The target is an HTH asnC-type domain-containing protein from Pseudomonadota.

Target sequence: MIINNDMDQFDLKILKIIQVNNKITSETLAREVGLSSSACQRRINSMRKKKIIEKDVSILSRNKLDRNITIIVQVLSEKEGVEHDVQFKKTMFQAPEVMQCYYITGDYDYVLITTFKDMSEYEKFTRKYFLDNPNIKRFNSMVVMNKVKESLAIPVN

Starting antibody Fv, numbered sequentially along each chain: VH: QVQLVQSGAEVKKPGASVKVSCKASGYTFTLNSINWVRQAPGQGLEWMGDIFILDDNKQYDKKFQGRVTMTRDTSISTAYMELSRLRSDDTAVYYCARLDFLRSERYYLDVWGQGTTVTVSS VL: DIQMTQSPSFLSASVGDRVTITCRASQGISYSLAWYQQKPEKAPKRLIYAASRLESGVPSRFSGSGSGTEFTLTISSLQPEDFATYYCQQMYDTPYTFGQGTKLEIK

Predicted complex (target, then binder):
Amino acid sequence: MIINNDMDQFDLKILKIIQVNNKITSETLAREVGLSSSACQRRINSMRKKKIIEKDVSILSRNKLDRNITIIVQVLSEKEGVEHDVQFKKTMFQAPEVMQCYYITGDYDYVLITTFKDMSEYEKFTRKYFLDNPNIKRFNSMVVMNKVKESLAIPVN
Amino acid sequence: QVQLVQSGAEVKKPGASVKVSCKASGYTFTLNSINWVRQAPGQGLEWMGDIFILDDNKQYDKKFQGRVTMTRDTSISTAYMELSRLRSDDTAVYYCARLDFLRSERYYLDVWGQGTTVTVSS
Amino acid sequence: DIQMTQSPSFLSASVGDRVTITCRASQGISYSLAWYQQKPEKAPKRLIYAASRLESGVPSRFSGSGSGTEFTLTISSLQPEDFATYYCQQMYDTPYTFGQGTKLEIK
């Protein structure tokens, strides 16, 4: 049965499993899905080729790697224009402290998700990226007090 | 309203120590830093150091290194500056000031305490 | 340490005059400079941050400009309440040094 984008129920079942556990063995995956190991592997390879599976990465422990603080930052640009937006996006893309950068609607232009060892490092980051940038009109920091949920999983139906 | 309220004036002899308090209200004390600035009679402003309240990280001007200690008590939202081995040229008004680096428009020393006069005389 | 040099140290001017105070840094500090106003027996009050951004509630006759090593505070039409001492401060690197001050007297 073809459900979405030429995917069938077996493809969707594979995706549900591997987006949570990418270290599952082909044998275990095959048993849970109801296919042969080779059929699972061919389907996975096809979904990678089609970019349905975009990347395989490891999720690291921030606490164990001394990344103790997460800060959400709202940024308002001083000027409208594609050129200013392109430069800021490039700068944020290259900044290792910035884990995500979203260009958004509303009263601010960007939302950043950032990580730091401590507040002293964040203060230095704000000097380097915001105060030294004449194209930044305003920024506002929201220190994350508790990570209630932080997941990359999406609904697969 | 955001306020920094400092302890009262002090008269000290050379060689003594002084501890000035700075009680914060009207904002989240732990997410900011407190800076200490002094001003001798008829003179300009002199930055002494700061303390990042959450981290307890401190930075001192080397002029005061070894004589100044900056601390805080988060349970009562109070920062402290202690200066030891006082000399007559430590006679000054001592200010605390907030640095709110979480928002661009508060980034520099935006809120100041009223000042604490310390007089060092024999 | 970054040295901040203000000029002039003393300035006498009339109501309505345009007044300019300069501040020079001994090295580049980008835009990391604030201007403060201090009246006798009062704590300093921030006027300008990030070299050119006006503090909320500060009259528009005050303006700041500059970057790198040279900065200017301008009062476009001096008022009687502007009698004060003015300080610049760099916040680029510790120690966060002040200029020596400019005392402005109105005549």
């Amino acid at each position: 049965m073809i459900i979405n984008n030429d995917m069938d129920q077996f493809d969707l079942k594979i995706l549900k499993i591997i987006q949570v556990n990418n270290k599952i063995t082909s044998e275990t995956l095959a048993r849970e899905v109801g296919l042969s190991s080779s059929a699972c592997q061919r389907r996975i390879n096809s979904m990678r080729k089609k970019k349905i599976i975009e990347k395989d990465v490891s999720i690291l422990s921030r606490n164990k790697l001394d990344r103790n603080i997460t800060i959400i930052v709202q940024v308002l640009s001083e000027k409208e224009g594609v050129e200013h937006d392109v430069q800021f996006k490039k700068t944020m893309f290259q900044a290792p402290e910035v884990m995500q950068c979203y260009y958004i609607t509303g009263d601010y232009d960007y939302v950043l998700i950032t990580t730091f060892k401590d507040m002293s490092e964040y203060e230095k980051f704000t000097r380097k990226y915001f105060l030294d940038n004449p194209n930044i009109k305003r920024f506002n920091s929201m220190v994350v007090m508790n990570k209630v949920k932080e997941s990359l999983a999406i609904p697969v139906n | 309203q955001v306020q920094l309220v400092q302890s009262g004036a002090e008269v000290k002899k050379p060689g003594a120590s002084v501890k000035v308090s700075c009680k914060a209200s009207g904002y989240t004390f732990t997410l900011n830093s407190i800076n200490w600035v002094r001003q001798a009679p008829g003179q300009g402003l002199e930055w002494m150091g700061d303390i990042f309240i959450l981290d307890d990280n401190k930075q001192y001007d080397k002029k005061f290194q070894g004589r100044v200690t900056m601390t805080r008590d988060t349970s009562i939202s109070t920062a402290y500056m202690e200066l030891s081995r006082l000399r007559s040229d430590d006679t000054a008004v001592y200010y605390c000031a907030r640095l709110d680096f979480l928002r661009s428009e508060r980034y520099y020393l935006d809120v100041w305490g009223q000042g604490t006069t310390v007089t060092v005389s024999s | 340490d970054i040295q901040m040099t203000q000029s002039p140290s003393f300035l006498s001017a009339s109501v309505g005059d345009r007044v300019t105070i300069t501040c020079r840094a001994s090295q580049g500090i980008s835009y990391s400079l604030a201007w403060y106003q201090q009246k006798p027996e009062k704590a300093p009050k921030r006027l300008i941050y990030a070299a050119s951004r006006l503090e909320s509630g500060v009259p528009s006759r005050f303006s700041g400009s500059g970057s790198g090593t040279e900065f200017t505070l301008t009062i476009s039409s001096l008022q009687p309440e502007d009698f004060a001492t003015y300080y610049c401060q760099q916040m680029y690197d510790t120690p966060y040094t002040f200029g020596q001050g400019t005392k402005l007297e109105i005549k």

All structures and binding outcomes here are computed predictions, not laboratory measurements.

Step 1. What happens with heavy p.Phe52Ser, heavy p.Phe101Tyr and light p.Tyr31His?

Prediction: This variant ranks far below the starting design. Both phenylalanines originally rest against target Met119 and Glu123, so removing one ring and adding a hydroxyl to the other may disturb a shared patch. The variant cannot be placed reliably, leaving its contacts unknown.

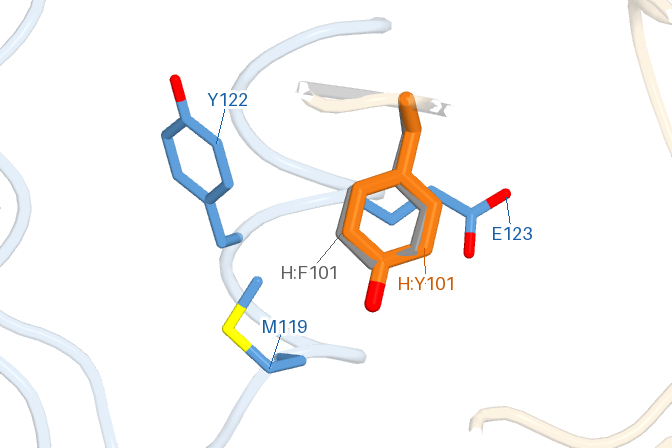
Heavy p.Phe101Tyr beside target Met119, Tyr122 and Glu123, with the old side chain gray, the new one orange and target residues blue. Throughout, dashed lines are the polar contacts of just the one model drawn; the discussion ignores those that don't recur across predictions.

Step 2. How do heavy p.Leu99Gly, p.Leu102Phe and p.Tyr107Arg fare?

Prediction: They are strongly disfavored by the calculation, and no dependable complex emerges. In the starting design, heavy Tyr107 hydrogen-bonds to target Thr126 and the Glu123 backbone while lying against Arg127, Leu131 and Phe139. Arginine would replace its ring with a positive charge near target Arg127, a plausible mismatch.

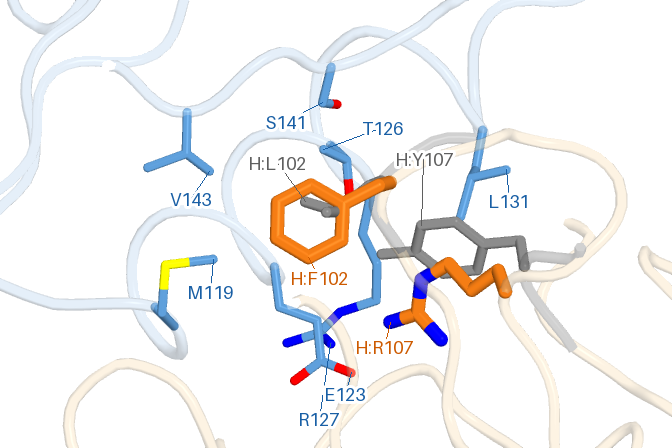
Heavy p.Leu102Phe and p.Tyr107Arg with target Thr126, Arg127, Ser141 and Val143.

Step 3. What about heavy p.Tyr107Arg with light p.Ser30Asp and p.Tyr96Phe?

Prediction: The result is a poorer predicted binder, with uncertain placement. Besides losing heavy Tyr107, it trades light Ser30, which hydrogen-bonds to target Asp132, for an aspartate that could repel that residue.

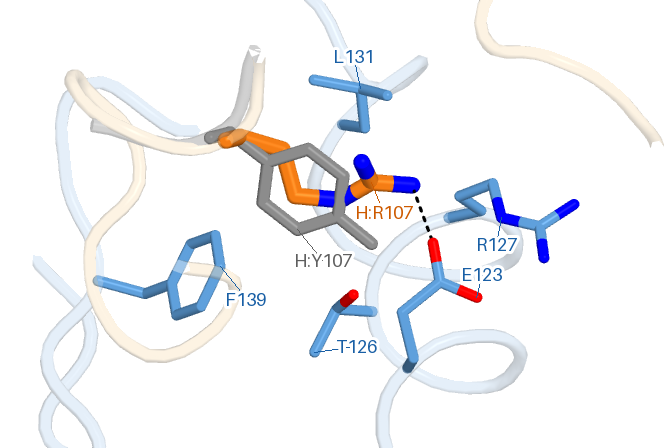
Heavy p.Tyr107Arg among target Glu123, Thr126, Arg127, Leu131 and Phe139.

Step 4. What follows from heavy p.Phe101Lys, p.Tyr107Thr and p.Tyr108Phe?

Prediction: These edits are predicted to weaken binding greatly. No trustworthy arrangement is found, but two rings are gone: heavy Phe101 from beside target Met119 and Tyr122, and heavy Tyr107 from beside target Leu131 and Phe139. Lysine and threonine probably cover these nonpolar surfaces poorly.

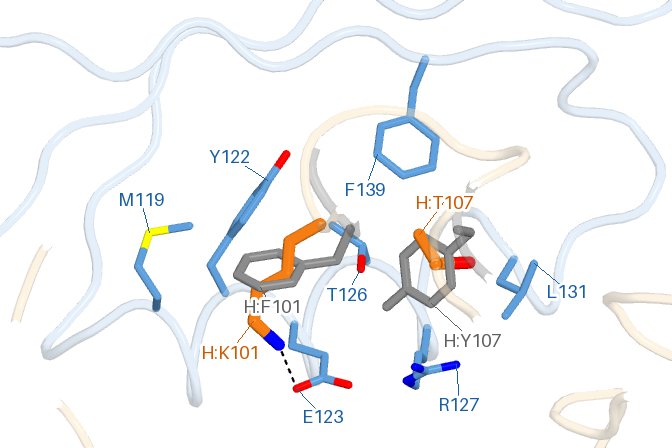
Heavy p.Phe101Lys and p.Tyr107Thr with target Met119, Tyr122, Leu131 and Phe139.

Step 5. How does the design respond to heavy p.Asn57Arg and p.Tyr107Asp plus light p.Arg53Tyr and p.Tyr92Asp?

Prediction: It ranks much lower, and its geometry is unresolved. Light Arg53 originally forms a salt bridge with target Glu78, which neutral tyrosine cannot reproduce. Aspartate also seems ill suited to the largely nonpolar surroundings of heavy Tyr107.

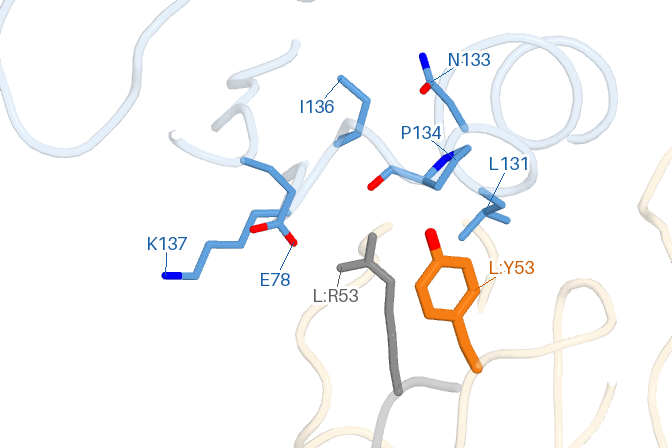
Light p.Arg53Tyr with target Glu78, Ile136 and Lys137.

Step 6. What do heavy p.Tyr107Val, light p.Arg53Glu and light p.Met91Tyr do?

Prediction: The variant ranks lower, so the starting design remains the best design so far. Valine cannot make the side-chain hydrogen bonds of heavy Tyr107, and light Glu53 would put a like charge near target Glu78. Without a reliable structure, both explanations are tentative.

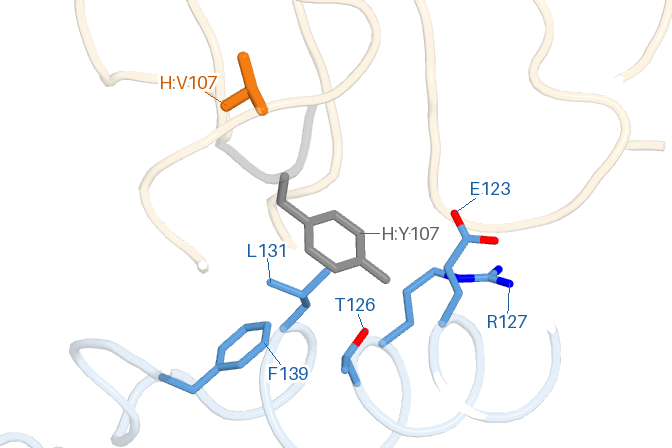
Heavy p.Tyr107Val with target Glu123, Thr126, Arg127, Leu131 and Phe139.

Step 7. What comes of heavy p.Leu54Phe, p.Leu99Asn and p.Arg103Ser?

Prediction: The modelled interface improves, and all three edits are carried forward. Heavy Phe54 keeps leucine's contact with target Met119 and also reaches Ile69, suggesting that the larger ring covers more hydrophobic surface. Heavy Asn99 and Ser103, like their predecessors, only graze the target. Elsewhere, light Tyr96 gains a hydrogen bond to target Arg127. No single edit can be credited.

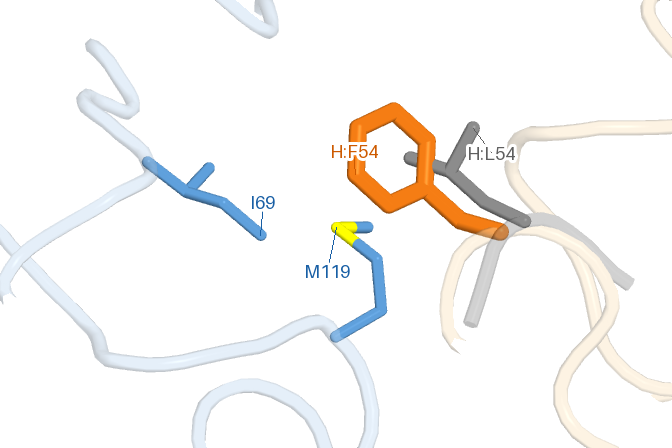
Heavy p.Leu54Phe beside target Ile69 and Met119.

Step 8. How do heavy p.Asn99Gln, p.Asp100Asn and p.Leu102Phe fare alongside light p.Tyr96Arg?

Prediction: They give a much poorer predicted binder than the step 7 design, which stays. Light Arg96 exchanges a hydrogen bond with target Arg127 for a salt bridge with Glu123. Heavy Tyr107 stops leaning on target Arg127, and heavy Gln99 makes no lasting contact. Yet heavy Phe102 adds target Met119, and heavy Phe54 adds target Val143 and Met145. These mixed changes do not explain so large a drop.

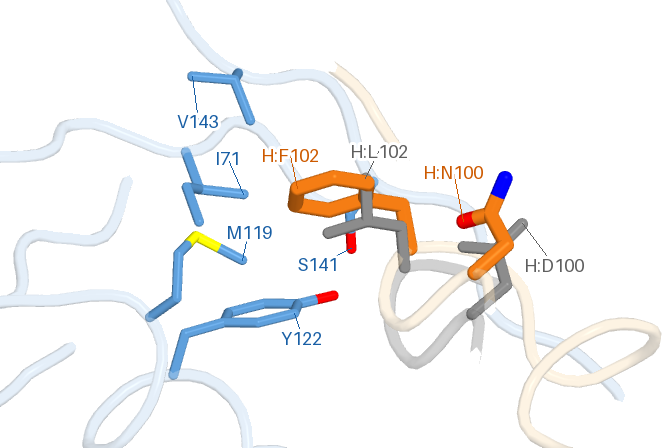
Heavy p.Leu102Phe and p.Asp100Asn with target Met119, Tyr122, Ser141 and Val143.

Step 9. What about heavy p.Leu31Phe, p.Phe101Arg, p.Leu102Phe and p.Ser104Gly?

Prediction: The calculation strongly disfavors this set and settles on no credible placement. Arginine would bring charge where heavy Phe101 meets target Met119 and Tyr122. Glycine may also loosen the loop where heavy Ser104 hydrogen-bonds to the backbone of target Phe139.

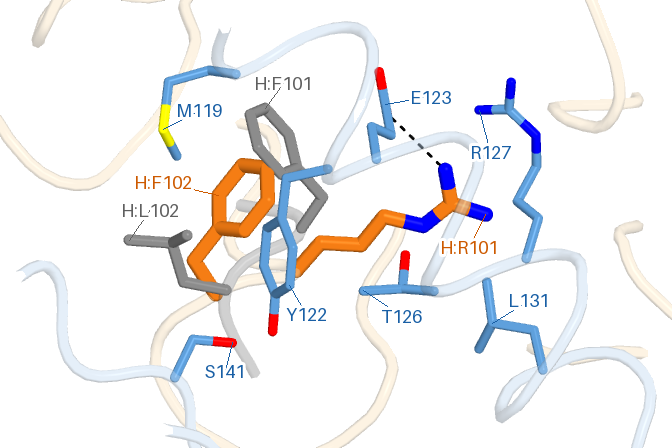
Heavy p.Leu102Phe and p.Phe101Arg with target Met119, Tyr122, Glu123 and Ser141.

Step 10. What happens with heavy p.Phe52Tyr, p.Asn57Lys, p.Leu102Phe and p.Tyr108Gly?

Prediction: Together they are predicted to strengthen binding, making this the best design so far. Heavy Tyr52 retains the ring's contacts and adds a hydrogen bond to target Glu123. Heavy Phe102 trades target Tyr122 for Met119 while preserving backbone pairing with Ser141, and heavy Phe54 extends to target Val143 and Met145. These gains may outweigh the losses, which include the hydrogen bonds from heavy Asn57 to target Asp118 and Ser120, and the contact of heavy Tyr108 with target Leu131.

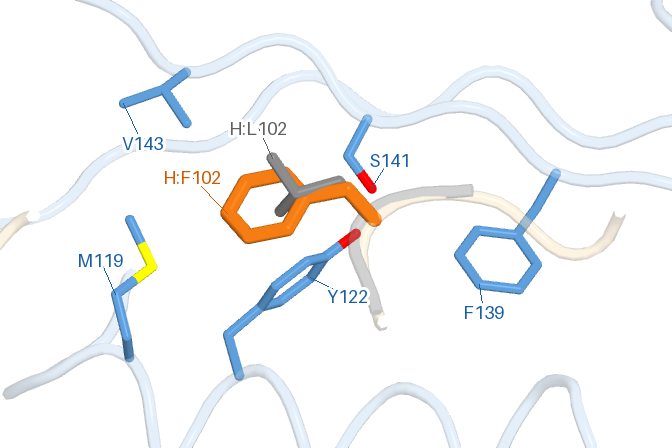
Heavy p.Leu102Phe among target Met119, Tyr122, Phe139, Ser141 and Val143.

Step 11. What follows from heavy p.Tyr52Pro, heavy p.Phe54Pro and light p.Tyr31Asp?

Prediction: The modelled interface deteriorates sharply from step 10. Both prolines touch only target Met119, giving up the Glu123 hydrogen bond and the contacts with Ile69, Val143 and Met145. Light Asp31 also sits against target Asp132, where the like charges probably repel.

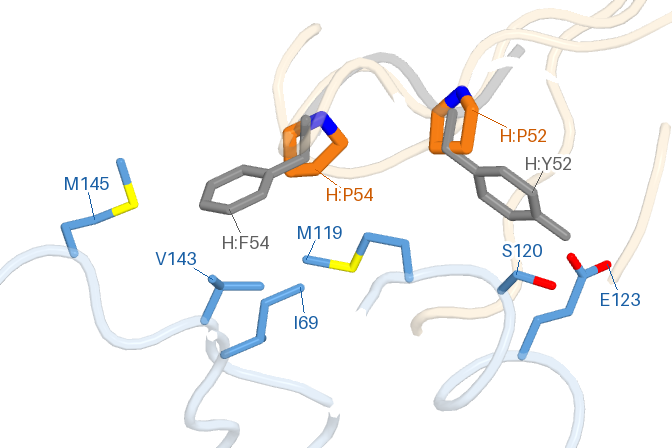
Heavy p.Phe54Pro and p.Tyr52Pro with target Ile69, Met119, Glu123, Val143 and Met145.

Step 12. What do heavy p.Tyr52Lys, p.Phe101Val and p.Phe102Tyr do with light p.Ala50Arg?

Prediction: The combination ranks far lower. Heavy Lys52 gains a salt bridge to target Glu123, light Arg50 hydrogen-bonds to the target Leu131 backbone, and heavy Tyr102 keeps the existing contacts. However, heavy Val101 no longer reaches target Met119 or Tyr122, and heavy Tyr107 loses target Thr126. The new polar bonds apparently cannot compensate for the lost fit.

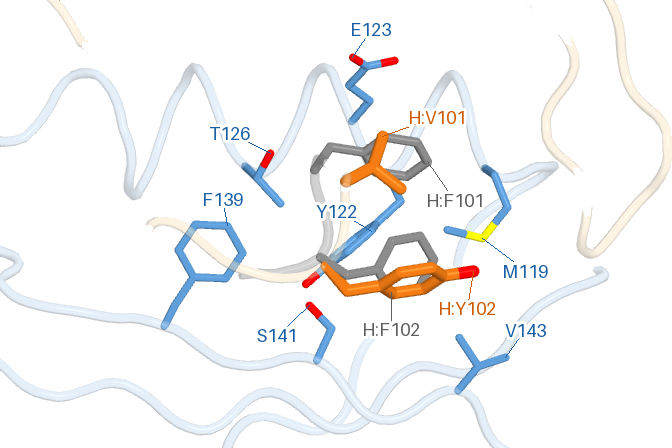
Heavy p.Phe102Tyr and p.Phe101Val with target Met119, Tyr122, Glu123 and Ser141.

Step 13. How does the design respond to heavy p.Phe102Asn, p.Ser103Met and p.Tyr107Met?

Prediction: It becomes a poorer predicted binder. Heavy Asn102 keeps its backbone bonds to target Ser141 but loses Met119 and Val143. Heavy Met107 still touches target Arg127 and Leu131, without tyrosine's hydrogen bonds, while heavy position 103 remains peripheral. Reduced hydrophobic coverage and the missing hydroxyl may both contribute.

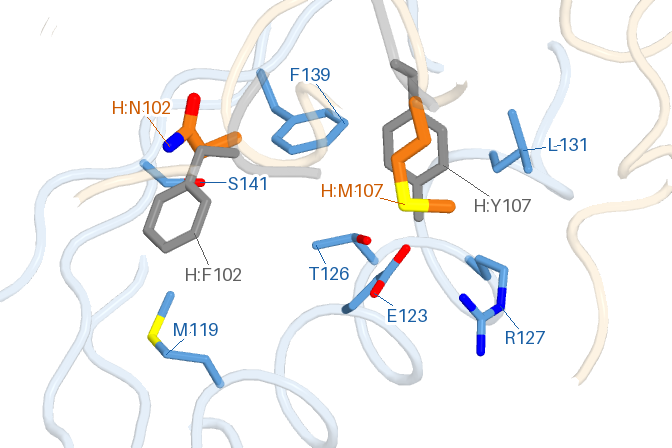
Heavy p.Tyr107Met and p.Phe102Asn with target Met119, Thr126, Arg127, Leu131 and Ser141.

Step 14. What comes of heavy p.Asn99His, heavy p.Tyr107Thr and light p.Ser32Met?

Prediction: Binding is predicted to weaken greatly. Heavy His99 preserves a hydrogen bond to target Glu123, but heavy Thr107 holds none of tyrosine's contacts. Light Met32 settles against target Arg127 and Leu131, seemingly too little to replace the ring.

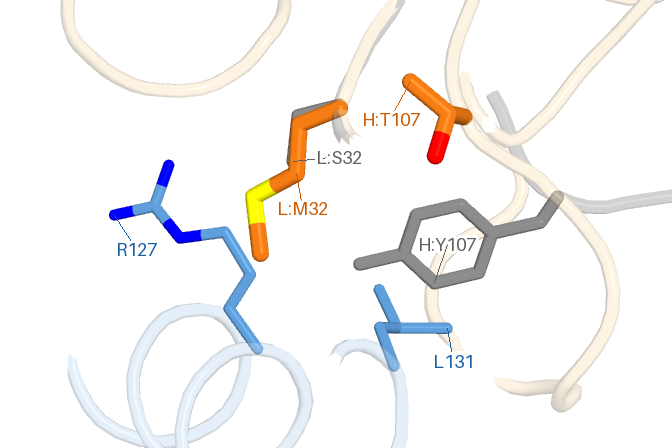
Heavy p.Tyr107Thr and light p.Ser32Met near target Arg127 and Leu131, with the old binder laid onto the new pose.

Which design ranks highest overall?

The step 10 design, which includes the step 7 edits, ranks far above the start, and its interface is predicted with moderate confidence.

Final sequence: VH: QVQLVQSGAEVKKPGASVKVSCKASGYTFTLNSINWVRQAPGQGLEWMGDIYIFDDKKQYDKKFQGRVTMTRDTSISTAYMELSRLRSDDTAVYYCARNDFFSSERYGLDVWGQGTTVTVSS VL: DIQMTQSPSFLSASVGDRVTITCRASQGISYSLAWYQQKPEKAPKRLIYAASRLESGVPSRFSGSGSGTEFTLTISSLQPEDFATYYCQQMYDTPYTFGQGTKLEIK

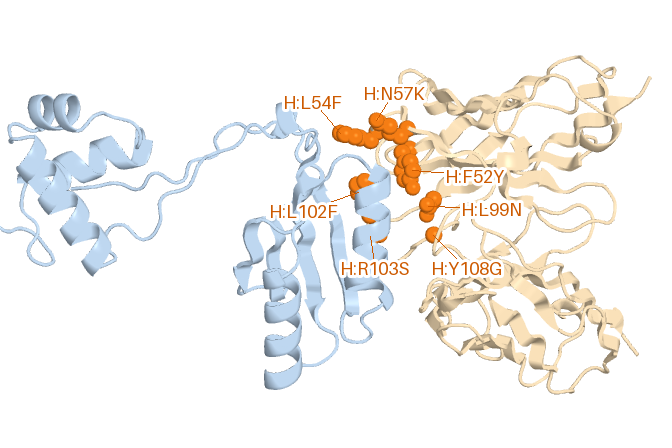
The whole final complex, with the target pale blue, the binder pale orange and side chains that differ from the start as orange spheres.

What does this target want from a binder?

The predictions favor aromatic side chains around target Met119: heavy Phe54, Phe101 and Phe102 for hydrophobic coverage, and heavy Tyr52, which also hydrogen-bonds to target Glu123. Heavy Phe102 appears in both higher- and lower-ranking variants, so its own benefit is uncertain. They also favor keeping heavy Tyr107, with both ring and hydroxyl, and the backbone pairing of heavy positions 102 and 104 with target Ser141 and Phe139. Light Ser30 and Tyr96 supply neutral hydrogen-bonding partners for target Asp132 and Arg127, respectively.

The predictions disfavor sets that replace heavy Phe101 or Tyr107, remove the rings at heavy positions 52 and 54, or put acidic side chains near target Asp132 or Glu78. Because every step combines edits, each preference remains an inference.